# Nanobody variants against Leukemia-associated protein 7

Target, Leukemia-associated protein 7 from Otophysi: MGRCFLSHQIDALNILHELQTHKKTRSCDGDGAGQSGVAPVRRCESRRLKTIAERARESCVTRLIDILTRLISVEEDLIKCASQHERSLLRRKDSMDLKNICLRMALGEDASCSDRDLRELRDCLQLIVRNLLASVQDENSLPSTMTRHKLREISNSFPDI

Starting nanobody, numbered sequentially along the chain: QVQLQESGGGLVQPGGSLRLSCAASGFLSRDDLDSWVRQAPGEGREWVSSINSDGSETYYADSVKGRFTIARDNVKNTLYLLMDSLKSDDTAVYYCARLNLFTFIFSWGQGTQVTVSS

The predicted pose of the binder on its target:
Amino acid sequence: MGRCFLSHQIDALNILHELQTHKKTRSCDGDGAGQSGVAPVRRCESRRLKTIAERARESCVTRLIDILTRLISVEEDLIKCASQHERSLLRRKDSMDLKNICLRMALGEDASCSDRDLRELRDCLQLIVRNLLASVQDENSLPSTMTRHKLREISNSFPDI
Amino acid sequence: QVQLQESGGGLVQPGGSLRLSCAASGFLSRDDLDSWVRQAPGEGREWVSSINSDGSETYYADSVKGRFTIARDNVKNTLYLLMDSLKSDDTAVYYCARLNLFTFIFSWGQGTQVTVSS
């Protein structure tokens, strides 16, 4: 047992947190002179004024991190249920796609995340939530009712991009 | 610290094939992710492919899906990139990298040049 059921989602969350807290070397270069190969986190923060678009993208990343955090909590609750059926609701392909998007964002061209990257991330998360909602609506148990409520709240919190 | 050394680059005609190797020295953690990243002249770095530590999961950029295959040999501690159906757009320096997904410590190789030209 080397891997938990939520390893992809946890990896994606950790990658997004790293992207949010560690500006890429390119964003540190936005203040002028060239930069060394080392990117100190706090000293590399850009001092130039951020555009409205850049601020919106940062807010979007924060909201998507919150959404993924809440989704992981719901999925952990599903795993704690004794039913093997509820564990099967966690689709491996969708979670691999989520991690794939986050890897591209982390390992690709630096600078702030593009609107296209953020739309793909949002759409992937929306698909996961929609699939879980559909599956949970087929159950008549009390845990399914609470889980459905949490998933509905998450579904209503996605940002426009 | 992990040391990474790429090899296998060279000049190849469009439609050709090439296999890159990356020899690693140092411990492979279960939380390590091995990757190929490429950089064409005057462009930013482009992620190409990744593989997890036991090789059970592989990830590809859309630009290379169906043409490139990432693989690893954990006995030799070696990472591979099998490139088929090469195009001029694949011309770049190819780097292997090891990222620990828990610490986010990155190790990079020196790169190997791939040139696709008639």

All structures and effects on binding described here were computed rather than measured.

1. Replacing the nanobody's Phe104 with Met, in CDR3, was expected to enhance affinity, and this mutant became the baseline. Both side chains lay against the target's helical residues Asn14, Ile15 and Glu18. The unchanged partners did not explain the gain, though a flexible methionine may have followed the helix surface better than a rigid ring.

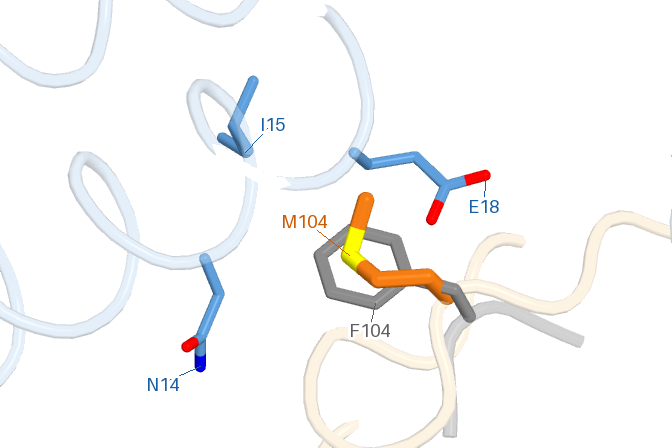
Phe104 to Met, with the old side chain in gray, the new one in orange, and target Asn14, Ile15 and Glu18 in blue. Here and below, any dashes link polar atoms that lie close in one sampled model; the text follows the consensus of the predictions, so the two can differ.

2. Phe106 to Lys, also in CDR3, was expected to enhance affinity and was carried forward. Phenylalanine had rested on target Leu107. Lysine kept that contact and added a hydrogen bond to the backbone of target Ala106, while the nanobody shifted its position. Lysine plausibly suited this helix end because it offers a nonpolar stem and a hydrogen-bonding tip.

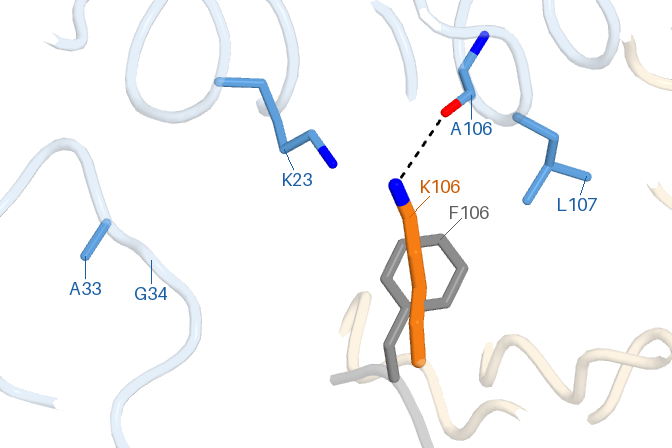
Phe106 to Lys, with target Lys23, Ala33, Gly34, Ala106 and Leu107.

3. Together, Glu57 to Ser and Met104 to Phe were expected to reduce affinity greatly, so the baseline stood. In CDR2, Glu57 had hydrogen-bonded to target His8, touched Met96 and formed a salt bridge with Arg92. The mutant could not be placed reliably on the target. A short, neutral serine cannot make that salt bridge, but its effect was not separated from the return of phenylalanine at 104.

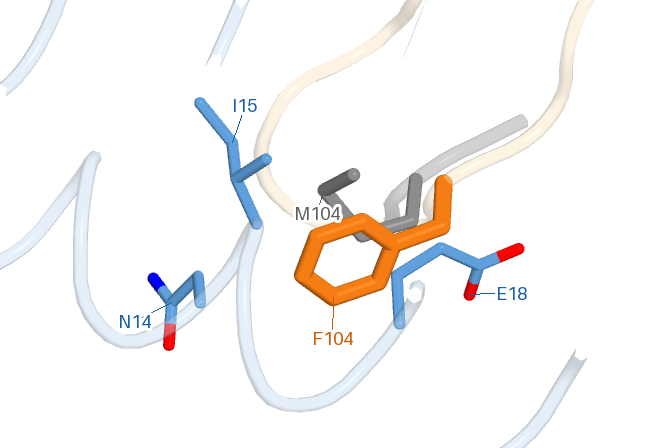
Met104 to Phe beside target Asn14, Ile15 and Glu18.

4. The pairing of Thr58 to Met with Lys106 to Tyr was expected to reduce affinity sharply and was dropped. Either residue at 58 only grazed target Met96. Tyr106 met target Gln35 and Leu107 but lacked lysine's bond to the target backbone, and the nanobody's Met104 lost touch with target Asn14. These losses may have mattered, although neither replacement was tested alone.

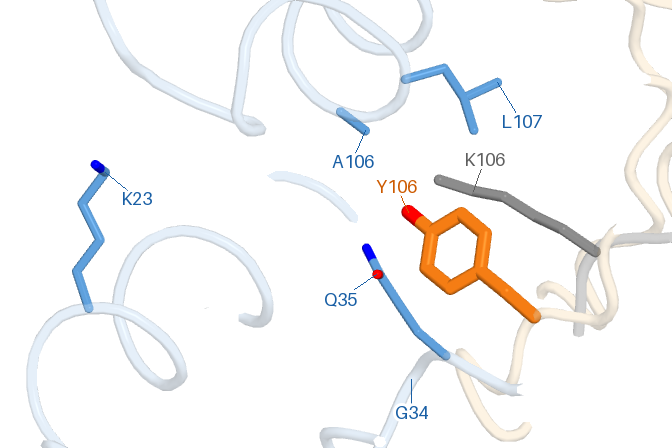
Lys106 to Tyr, with target Lys23, Gly34, Gln35, Ala106 and Leu107.

5. Ser50 to Thr, in CDR2, was expected to reduce affinity greatly and was not kept. Serine had brushed target Leu103 and Leu107, whereas threonine pressed against Leu103. Elsewhere, the nanobody's Glu57 gained a salt bridge with target Lys99 but left target Met96, and its Met104 parted from target Asn14. The added methyl group may have acted as a wedge, disturbing contacts some distance away.

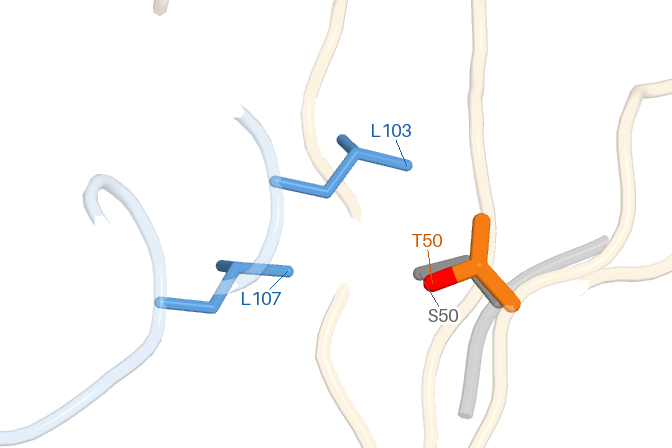
Ser50 to Thr next to target Leu103 and Leu107.

6. A mutant combining Tyr59 to Trp and Leu101 to Lys was expected to reduce affinity steeply, leaving the baseline unchanged. Tyr59 had covered target Met96, Lys99, Asn100 and Leu103, while Leu101 had touched target Asp11 and Ile15. No dependable bound arrangement emerged. Either a bulkier ring or a charge beside the nonpolar Ile15 could have been responsible.

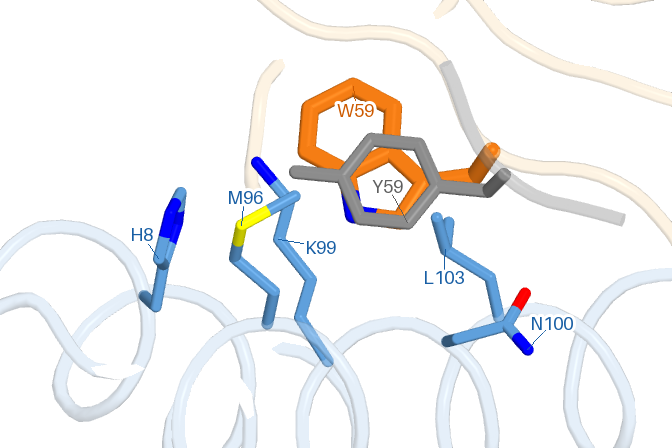
Tyr59 to Trp among target His8, Met96, Lys99, Asn100 and Leu103.

7. In CDR1, Leu33 to Lys was expected to reduce affinity by a wide margin and was discarded. Leucine had made a hydrophobic contact with target Leu103, and with lysine the nanobody's placement became uncertain. Burying a charge against leucine is costly, and the nearby target Lys99 may have added repulsion.

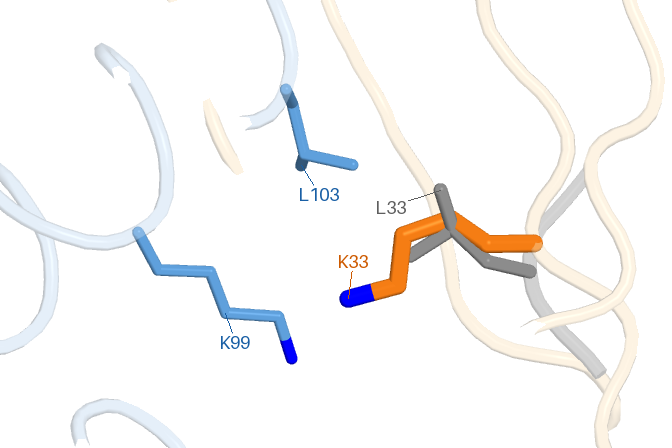
Leu33 to Lys near target Lys99 and Leu103.

8. Tyr59 to Val was expected to reduce affinity greatly, so tyrosine stayed. Its ring had stretched along the target helix from Met96 to Leu103, whereas the valine mutant gave no trustworthy complex. A short, branched side chain probably could not span those helical turns.

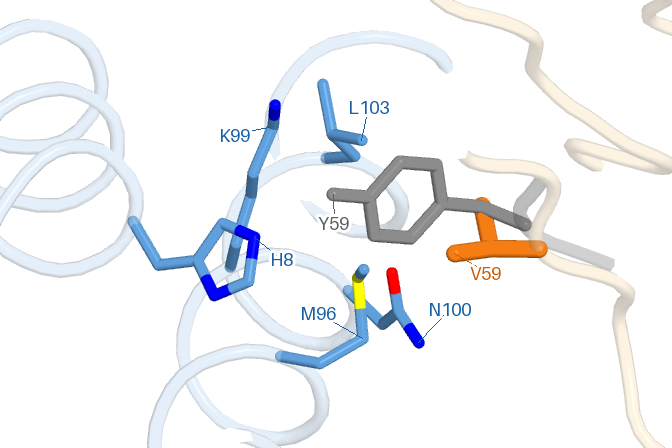
Tyr59 to Val, with target His8, Met96, Lys99, Asn100 and Leu103.

9. Leu33 to Ile and Phe102 to Val were jointly expected to enhance affinity, and both entered the baseline. Isoleucine preserved the contact with target Leu103. In CDR3, Phe102 had had no consistent partner, and valine just reached target Asn14. A better hydrophobic fit at 33 or less bulk at 102 may have helped, but these small contact changes could not assign the credit.

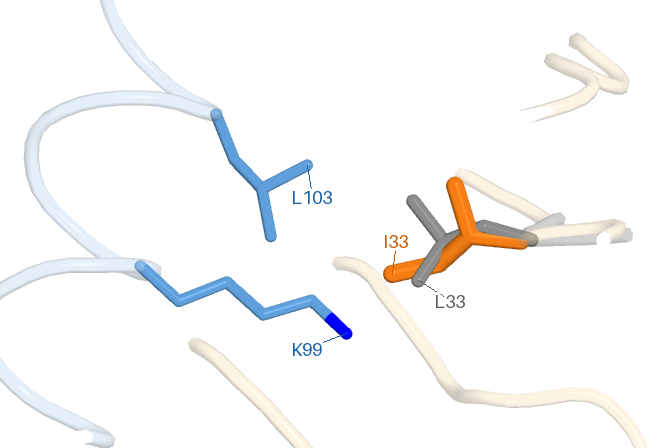
Leu33 to Ile near target Lys99 and Leu103.

10. Arg30 to Ser, in CDR1, was expected to leave affinity about the same and was not adopted. Neither residue engaged the target steadily, which probably explains why removing a long, charged side chain mattered so little.

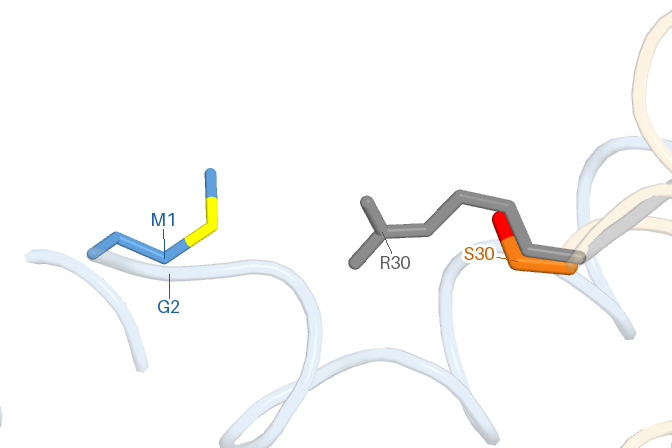
Arg30 to Ser, with target Met1 and Gly2.

11. On its own, Tyr59 to Trp left predicted affinity essentially unchanged, and the baseline kept tyrosine. Tryptophan covered the same target residues and hydrogen-bonded to the backbone of Met96, while the nanobody's Glu57 no longer nestled against target His8. Gain and loss may have cancelled. This tolerance pointed to Lys101 as the likelier problem in mutant 6, although the baseline had since changed.

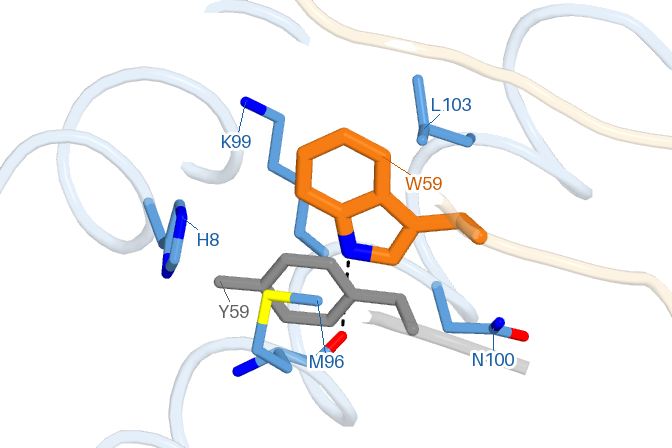
Tyr59 to Trp beside target His8, Met96, Lys99, Asn100 and Leu103.

12. With Arg30 to Gln, little change in affinity was expected, and arginine remained. Unlike arginine, glutamine skimmed target Met1 and Gly2, but such light contact with a chain end presumably offered little.

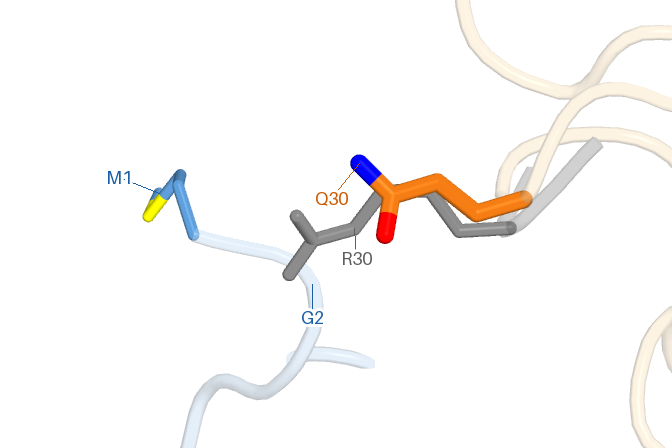
Arg30 to Gln, with target Met1 and Gly2.

13. Tyr59 to Ile, combined with Leu101 to Val, was expected to reduce affinity severely, and neither was retained. In the baseline, Tyr59 had lain along its target helix, and Leu101 had touched target Asp11 and Ile15 and made a backbone hydrogen bond to Asn14. The mutant had no convincing binding position. Losing the ring echoed mutant 8, though the shorter side chain at 101 may also have contributed.

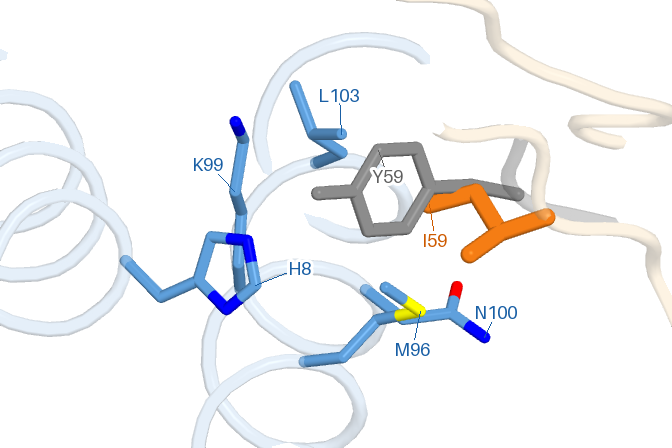
Tyr59 to Ile among target His8, Met96, Lys99, Asn100 and Leu103.

14. Lys106 to Leu was expected to hold affinity roughly level, so lysine stayed. Leucine maintained contact with target Leu107 without the hydrogen bond to target Ala106. That bond therefore seemed dispensable, and an incomplete explanation for mutants 2 and 4. A reading that fits all the variants is that this site preferred a nonaromatic chain to a ring.

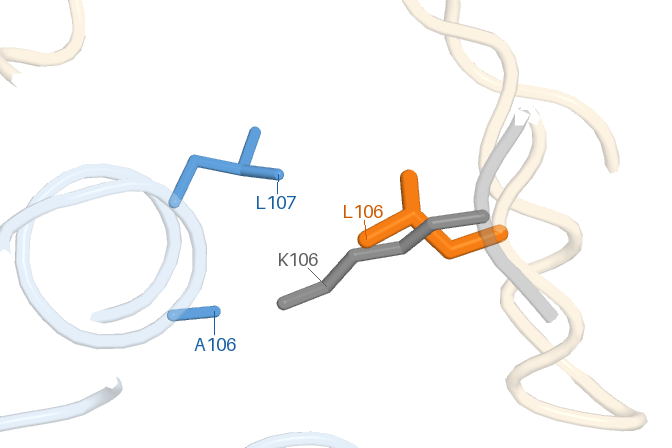
Lys106 to Leu next to target Ala106 and Leu107.

15. Ile33 to Trp was expected to reduce affinity greatly and was set aside. Tryptophan still touched target Leu103, but the nanobody moved. In its framework, Arg45 lost a backbone-to-backbone hydrogen bond with target Glu109, and Trp47 came away from target Leu103 and Leu107. The large indole probably levered these surfaces apart.

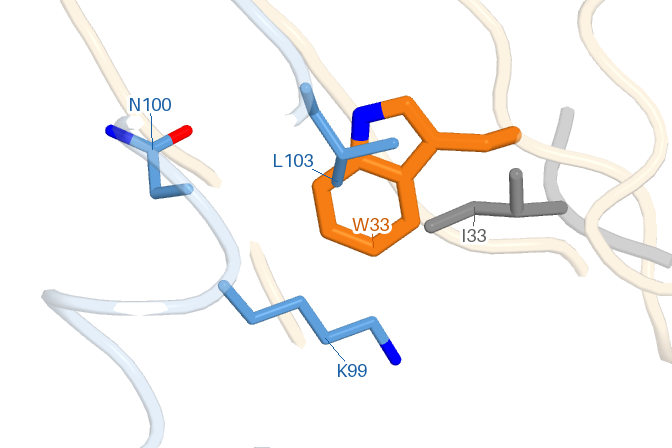
Ile33 to Trp, with target Lys99, Asn100 and Leu103.

The best design overall was mutant 9, with predicted affinity far better than the starting nanobody's. It carried Leu33 to Ile, Phe102 to Val, Phe104 to Met and Phe106 to Lys.

Final sequence: QVQLQESGGGLVQPGGSLRLSCAASGFLSRDDIDSWVRQAPGEGREWVSSINSDGSETYYADSVKGRFTIARDNVKNTLYLLMDSLKSDDTAVYYCARLNLVTMIKSWGQGTQVTVSS

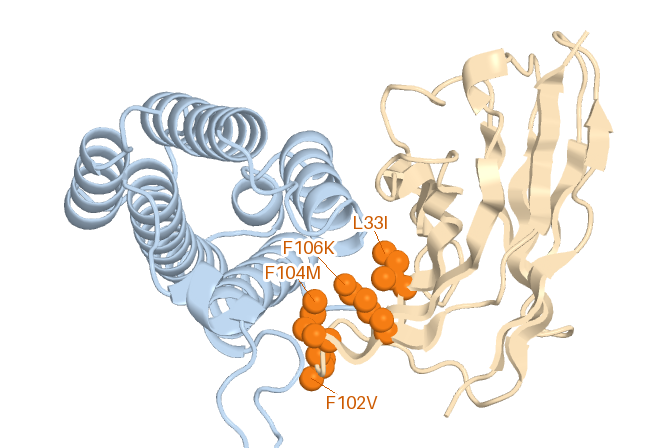
The whole final complex, with the target in pale blue, the nanobody in pale orange and the side chains that differ from the start as orange spheres.

The predictions favored a binder that covered the target's helical surface from Met96 to Leu107 with closely fitted side chains. That meant a medium-sized hydrophobic residue at nanobody position 33, an aromatic ring (Tyr or Trp) at 59, and Lys or Leu at 106. The framework contributed too, although it was never varied: Trp47 and Trp108 met target Leu107, and the backbones of Arg45 and Tyr60 bonded to target Glu109 and Asn100, respectively.

Against the helix bearing target Ile15, the favored design placed Leu101 and a flexible Met104. Its acidic residues complemented target arginines, Glu57 pairing with Arg92 and the unvaried Asp31 with Arg3. Nanobody position 30 tolerated both polar replacements tried.

The predictions argued against lysine or a bulky ring at 33, a short branched residue at 59, and even the small step from serine to threonine at 50. They also disfavored replacing Glu57 or Leu101, though that evidence came only from double mutants.